# Editing a nanobody against a PqqD family protein

An aspartate in a loop of the target offers a binder two things at once: a backbone to pair with and a negative charge. Beside it lies a largely hydrophobic patch between helices. The target is an HPr-rel-A system PqqD family protein from Alphaproteobacteria, possibly one domain of it, and the binder is a 124-residue nanobody.

Target sequence: MPDPAYRAAPPGALRVEPLGEVTAIFDRRSVQTHLVVSPMPEILEAMGTGDCDAATLAARLAARFDLDGAADVGAILNERLGELAAMGLVERA

Starting nanobody: QVQLQESGGGLVQAGESLRLSCAASGGTSRLYAMGWFRQAPGKEREFVASIRLSSGSTYAMDFVKGRFTISRDNSKNTLYLQMNSLKPEDTAVYYCAAVNFLFNRDRPESYDYWGQGTQVTVSS

Computed backbone of the complex, before any changes:
């Protein structure tokens, strides 16, 4: 079974404000504010536009961070994407 | 909330060995990696070694490779640093650190959690 793909909120839907250790994400569509910590803002940034699965995210993040053990990284990313989806910040494609 | 507590520091003579411990508690099942840093007086915090928690793979800086060994006791959530053939230049406060996921192993600012540190003093 292939890994799930996700899509981030459309351009302009989110306002992202770093507040020290926490980042506030205001969603204009739902009028909700989410308080998140690393790695959530970094994952959203790396997703860009269009559909994205954990393997694609792992490749993009490995260019910036010390990531190894590809299967372990993929499982972590899928879990985090599911959490972002529960917040409405990404959706299953 | 993850909490880290170092122990095992002290005063030793050059050439002797010392084993540092770091007890991790609170939400540790989601940690991706842990590591050791050190800071000598007047110097920047310096990366020593790290371990990936699921795979057990380790990385240590060349200046300590062969002398220091990082390891972990999964049943106790304890990280270790075995320090052999200690030299006066190893004198520093040693810090345990941990990260949820994204990090650069040698950059202290990328670690999410820190212990309070334990002093190691090596006399000549």
């Amino acid at each position: 079974m292939p890994d799930p793909a996700y899509r981030a909120a459309p351009p302009g839907a989110l306002r992202v404000e770093p507040l020290g250790e926490v980042t506030a994400i205001f969603d204009r569509r739902s009028v909700q504010t989410h308080l998140v910590v690393s790695p959530m803002p970094e994952i959203l940034e790396a997703m860009g536009t269009g559909d994205c699965d954990a393997a694609t995210l792992a490749a993009r993040l490995a260019a910036r961070f010390d990531l190894d053990g590809a299967a372990d990284v993929g499982a972590i990313l899928n879990e985090r994407l599911g959490e972002l989806a529960a917040m409405g910040l990404v959706e299953r494609a | 909330q993850v909490q880290l507590q170092e122990s095992g520091g002290g005063l030793v003579q050059a050439g002797e060995s010392l084993r540092l411990s770091c007890a991790a508690s609170g939400g540790t099942s989601r940690l991706y990696a842990m590591g050791w840093f050190r800071q000598a007086p007047g110097k920047e915090r310096e990366f020593v070694a790290s371990i990936r928690l699921s795979s057990g793979s380790t990385y240590a800086m060349d200046f300590v490779k062969g002398r220091f060994t990082i390891s972990r006791d999964n049943s106790k959530n304890t990280l270790y640093l075995q320090m052999n053939s200690l030299k006066p230049e190893d004198t520093a406060v040693y810090y345990c650190a941990a990260v949820n996921f994204l990090f650069n192993r040698d950059r202290p600012e990328s670690y999410d959690y820190w212990g309070q540190g334990t002093q190691v003093t090596v006399s000549s």

All structures here are generated by a model, and all effects on binding are predicted from them, not measured. Numbering is sequential along each chain, with no antibody scheme applied.

The aspartate is target D66. At the start, the binder's CDR3 meets it with F103 and R105, while F101 and L102 cover the patch around target P39 and L67. Each step edits the template, meaning the best design so far.

## Step 1: R30→S and L102→P

R30→S in CDR1 with L102→P in CDR3 gives a large predicted loss. R30 only grazes target R80, whereas L102 rests against target P39, E42, L61, F65 and L67. The variant has no reliable pose. Proline shortens the side chain and constrains the backbone, making it the likelier cause, though the edits are not separated.

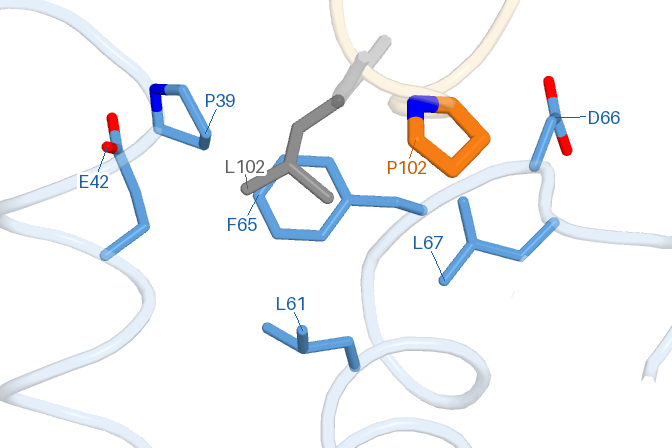
L102→P laid onto the earlier pose, with the old side chain gray, the new one orange, and target residues including P39, L61 and F65 blue. Only one of the repeated predictions is pictured each time, with dashes for its possible hydrogen bonds; the text follows the consensus of the predictions, so the two can differ.

## Step 2: L102→V and F103→Y

The CDR3 pair L102→V and F103→Y underperforms badly in silico, and no dependable pose emerges. F103 hydrogen-bonds to target D66 backbone to backbone, which tyrosine could also do. Valine, shorter than leucine, may fail to reach target L61 and F65.

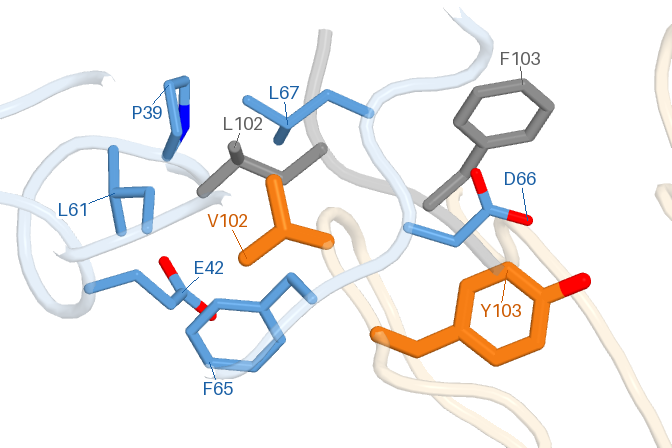
L102→V and F103→Y with target P39, L61, F65 and D66.

## Step 3: Y32→K

Y32→K in CDR1 brings a large predicted loss. The tyrosine lies against target I76 and hydrogen-bonds to the backbone of target D68. With lysine the binder cannot be placed confidently, perhaps because a flexible, charged chain covers I76 poorly compared with a ring.

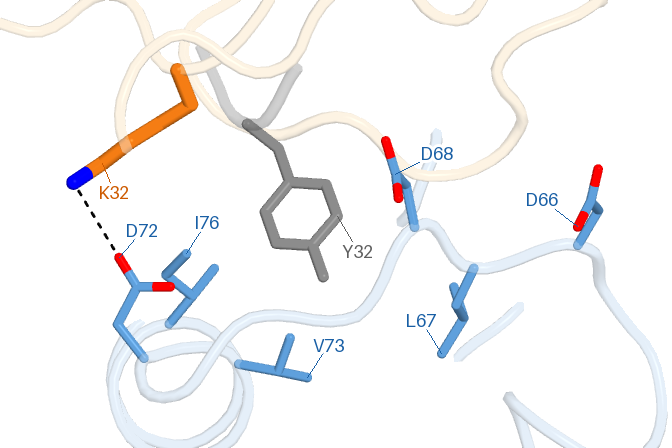
Y32→K with target L67, D68 and I76.

## Step 4: N104→I and R105→Y

With N104→I and R105→Y in CDR3, the design underperforms by a wide margin in silico and its pose is unresolved. N104 hydrogen-bonds to the backbone of target R64, and R105 forms a salt bridge with target D66. Isoleucine has no polar group and tyrosine no charge, so either could be responsible.

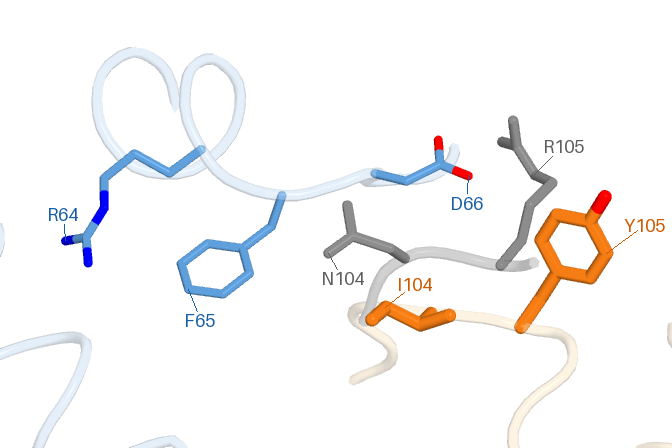
N104→I and R105→Y with target R64, F65 and D66.

## Step 5: D112→M

D112→M, late in CDR3, yields a predicted gain and becomes the template. The aspartate has no consistent partner on the target, while methionine packs against target V37. Binder R30 also settles against target R80. A nonpolar chain reaching a nonpolar neighbor plausibly extends the interface, and dropping a negative charge may help against this acidic target.

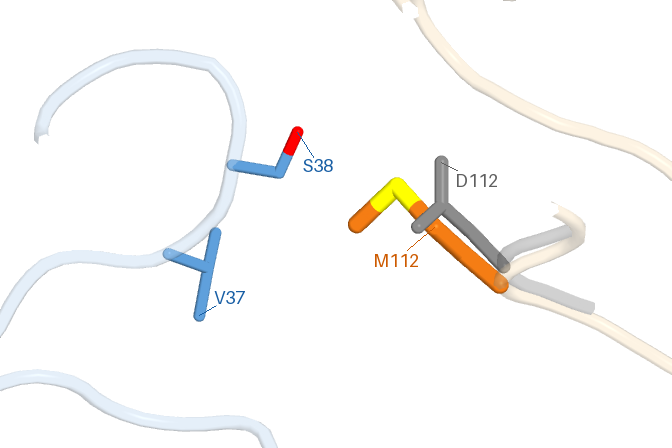
D112→M with target V37 and S38.

## Step 6: L102→Y

L102→Y alone produces a large predicted loss. Leucine's fit among target P39, L61, F65 and L67 gives way to an uncertain pose. The recess probably cannot accommodate a rigid ring tipped with a hydroxyl.

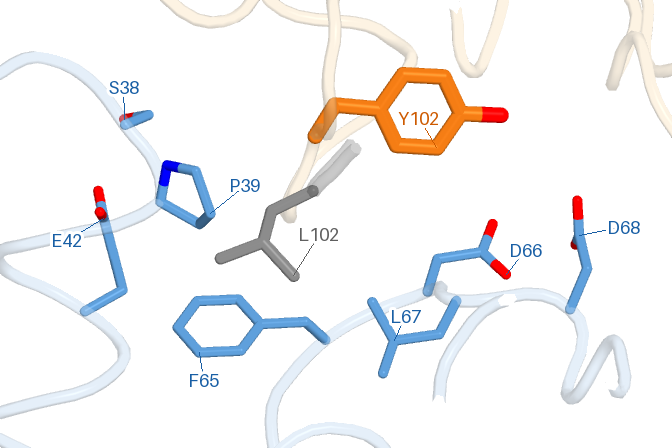
L102→Y with target P39, E42, F65 and L67.

## Step 7: R52→V and F101→R

Combining R52→V in CDR2 with F101→R in CDR3 underperforms in silico. R52's hydrogen bonds to the backbone of target D66 and D68 are replaced by valine touching target G69. F101 covers target P39, L67, V73, I76 and L77, but arginine instead bonds to the backbone of target G20.

The pose shifts. Binder L102 and Y113 find hydrogen bonds to target S38 and E21, while binder R30 leaves target E79 and R80. These new polar contacts apparently do not repay what the two edits give up.

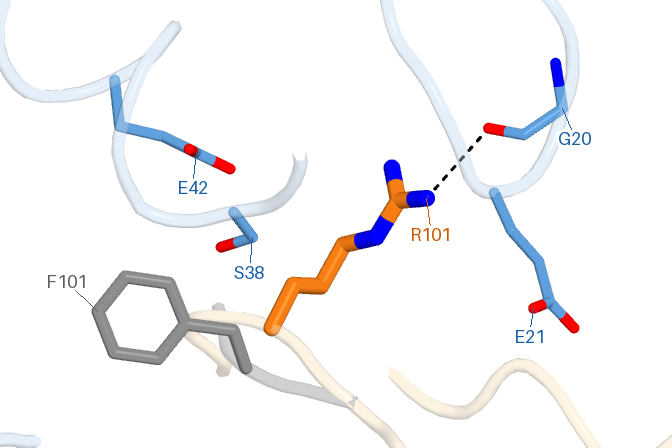
F101→R, with the old binder laid onto the new pose, near target G20, E21 and S38.

## Step 8: L102→W and N104→S

A large predicted loss follows L102→W with N104→S, leaving no trustworthy pose. Tryptophan may be too bulky for leucine's place beside target L61 and F65, and serine may be too short to reach the backbone of target R64. Their shares cannot be told apart.

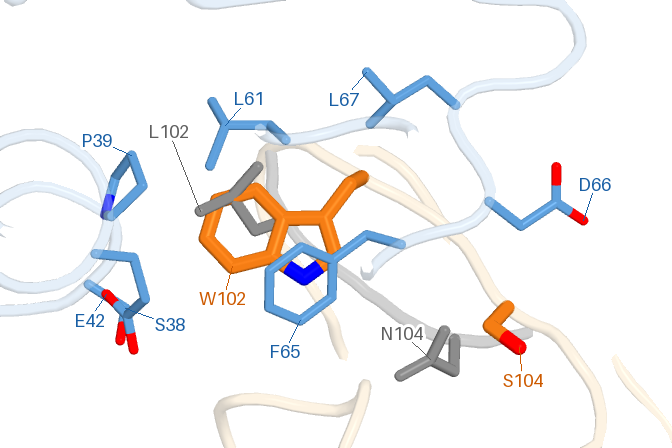
L102→W and N104→S with target P39, L61 and F65.

## Step 9: R105→L

R105→L underperforms heavily in silico. Arginine engages target D66 through packing, a backbone hydrogen bond and a salt bridge. Leucine could in principle keep the first two, so its failure to dock convincingly suggests that the positive charge matters.

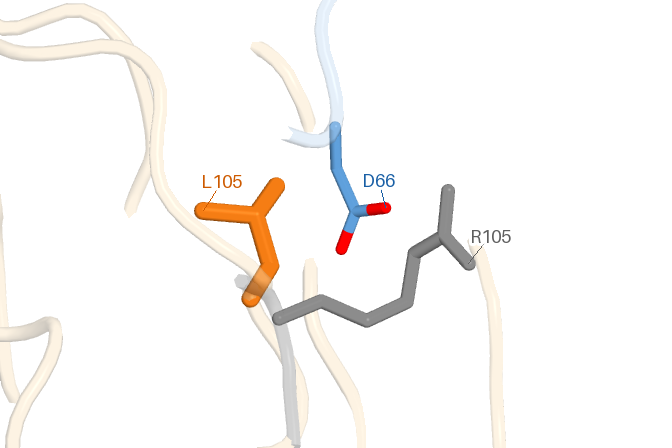
R105→L laid onto the earlier pose beside target D66.

## Step 10: R30→N

For R30→N, the result is a large predicted loss. In this template, the CDR1 arginine forms salt bridges with target E79 and E83 and lies against target R80 despite their like charges. Asparagine is neutral and shorter, and the pose becomes uncertain. Losing the link to the acidic helix probably contributes.

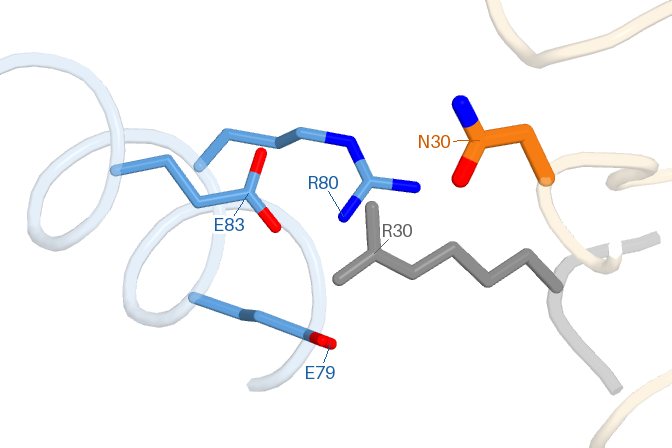
R30→N with target E79, R80 and E83.

## Step 11: F101→I and L102→F

F101→I with L102→F falls far short of the template in silico, without a credible pose. Both residues stay hydrophobic, but the ring moves from the broad patch by target I76 and L77 to the recess by target L61 and F65. Shape seems to matter as well as hydrophobicity.

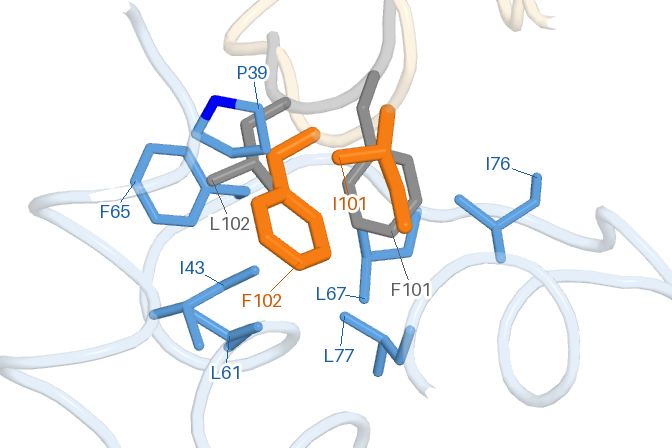
F101→I and L102→F with target P39, L61, F65 and I76.

## Step 12: Y32→F and F103→Y

Y32→F with F103→Y outperforms the template in silico, and both edits are carried forward alongside M112. In the outgoing template, Y32 touches target L67, A70 and I76 but no longer hydrogen-bonds to target D68, so its hydroxyl may be dispensable. F32 keeps L67 and I76.

Y103 preserves the packing and backbone bond with target D66, while binder L102 loses touch with target L67. These contacts do not explain the gain, and neither edit can take the credit alone.

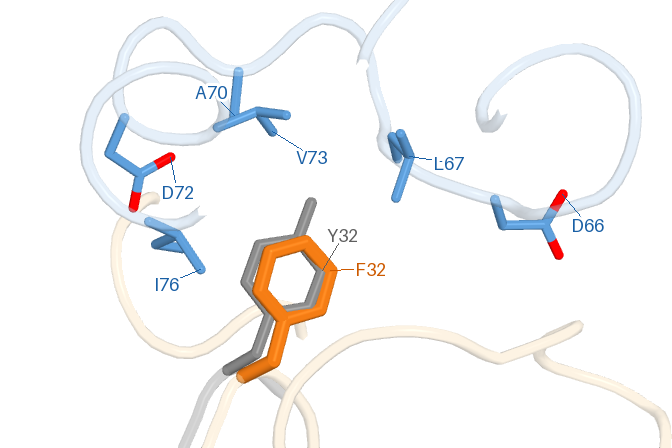
Y32→F with target L67, A70 and I76.

## Step 13: R30→S and R105→K

R30→S with R105→K results in a predicted loss. Serine gives up the contacts with target E79, R80 and E83. Lysine keeps the interactions with target D66 but lacks arginine's additional salt bridge to target D68, and binder M112 leaves target V37.

Arginine's broader charged group may be what spans both aspartates. This loss is milder than that of R30→N, so R30's salt bridges alone may not account for the size of that earlier drop.

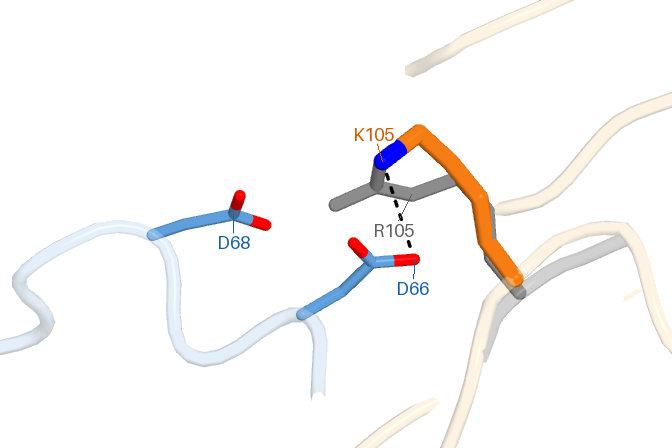
R105→K with target D66 and D68.

## Step 14: F32→L and Y103→I

Together, F32→L and Y103→I cause a large predicted loss, with no well-defined pose. The edits remove one ring from target L67 and I76 and another from target D66. Leucine may cover too little surface, or isoleucine's branching near the backbone may disturb the pairing with D66.

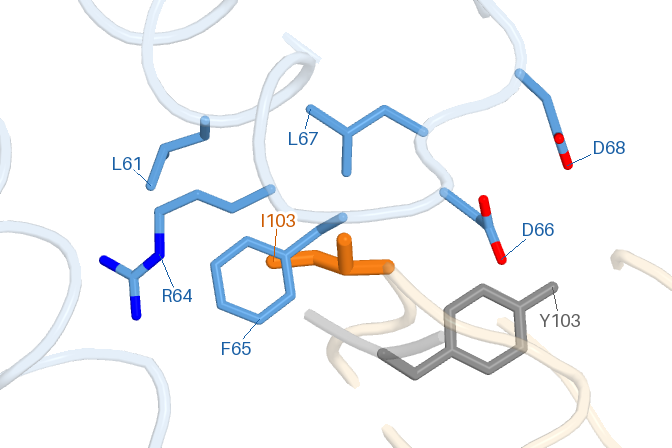
Y103→I laid onto the earlier pose near target F65, D66 and L67.

## Step 15: N100→D and Y103→H

The CDR3 edits N100→D and Y103→H underperform in silico. N100 hydrogen-bonds to the backbone of target S38, whereas aspartate merely brushes target R80. Histidine retains both contacts with target D66, and binder M112 loses target V37. The contacts point toward position 100, where aspartate lacks the amide's hydrogen-bond donor, but histidine may contribute too.

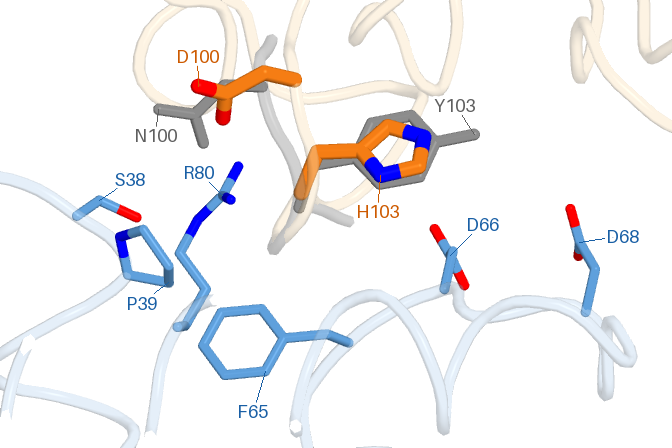
N100→D and Y103→H with target S38, D66 and R80.

## Step 16: N100→D and F101→R

Pairing N100→D with F101→R leads to a large predicted loss and no settled pose. Two charges replace the amide that bonds to target S38 and the ring that covers target P39, L67 and I76. Burying charge on this patch is probably costly.

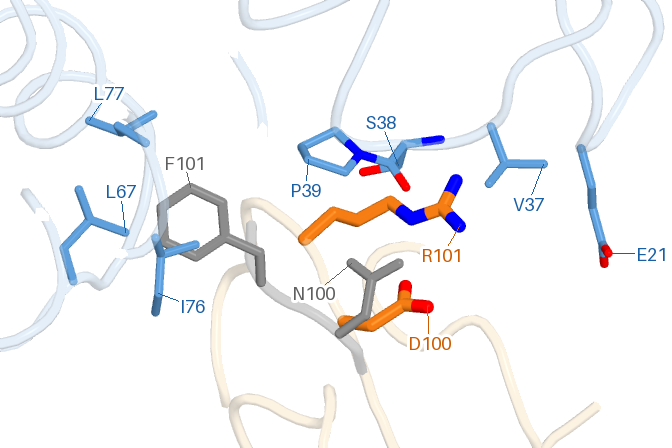
N100→D and F101→R laid onto the earlier pose near target S38, P39 and I76.

## Step 17: L102→M

L102→M underperforms sharply in silico. Methionine touches the same target residues as leucine, P39, E42, L61 and F65, so the contacts leave the drop unexplained. Its flexible, unbranched chain may fill the recess less snugly.

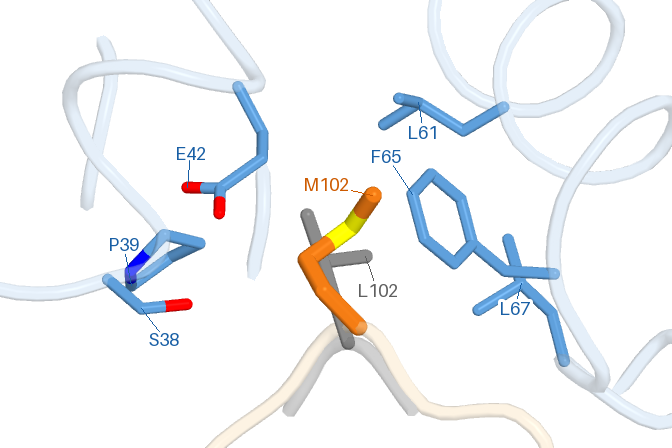
L102→M with target P39, E42, L61 and F65.

## Step 18: F32→I

F32→I incurs a large predicted loss. Where the ring packs against target L67 and I76, isoleucine scarcely reaches I76, and binder F101 also loses L67. Binder R52 gains contacts with target L67, D68 and A70, apparently without compensating. The ring at 32 may both cover the patch and help position F101.

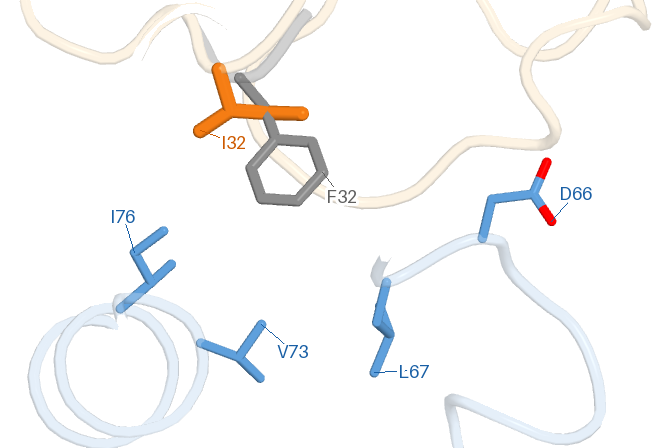
F32→I with target L67, V73 and I76.

## Step 19: F101→V and N104→Y

F101→V with N104→Y shows a large predicted loss, and the binder's placement is unclear. Valine is probably too small to span target P39 through L77 as the ring does, while tyrosine may crowd the spot where asparagine bonds to target R64. Either could explain the result.

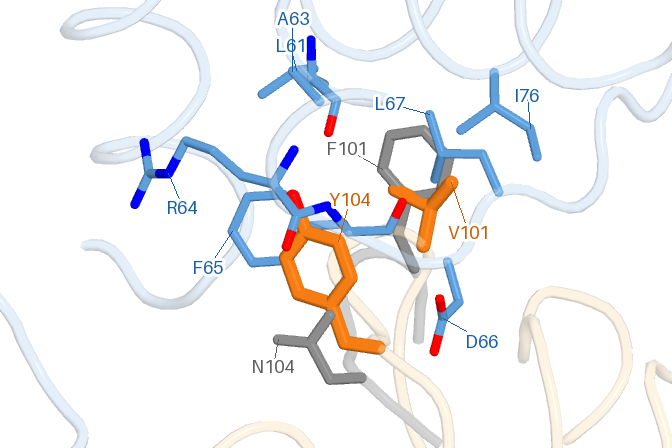
F101→V and N104→Y laid onto the earlier pose near target R64, L67 and I76.

## The resulting design

The best design comes from step 12 and carries Y32→F, F103→Y and D112→M. It far outperforms the start in silico, though its modelled interface is only moderately confident.

Final nanobody: QVQLQESGGGLVQAGESLRLSCAASGGTSRLFAMGWFRQAPGKEREFVASIRLSSGSTYAMDFVKGRFTISRDNSKNTLYLQMNSLKPEDTAVYYCAAVNFLYNRDRPESYMYWGQGTQVTVSS

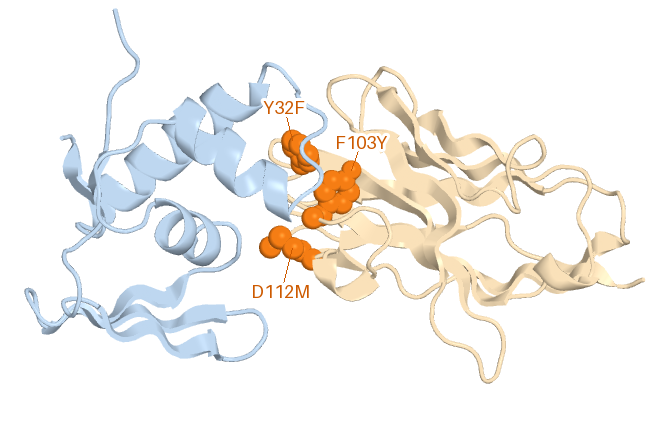
The final complex, with the target pale blue, the binder pale orange and the side chains that differ from the start as orange spheres.

## What this target wants

The predictions favor a closely fitted hydrophobic center. Binder F101 covers target P39, L67, V73, I76 and L77, though it is never edited alone. Beside it, position 102 favors leucine, with even methionine losing heavily. Position 32 favors an aromatic ring against target L67 and I76, and methionine at 112 adds contact with target V37.

Around that center, the predictions favor arginine at binder 105 for target D66 and D68, and at 30 for target E79 and E83. Position 103 pairs its backbone with D66 and carries tyrosine in the best design. Binder N100 and N104 bond to the backbones of target S38 and R64, while binder R52 and Y59 meet target D72 and D68. Support for these residues is weaker, coming from paired edits or, for Y59, the model alone.

The changes to avoid, on these predictions, are charge on the hydrophobic patch, any of the tested replacements for L102, aliphatic substitutes for the ring at 32, and neutral residues at 30 or 105.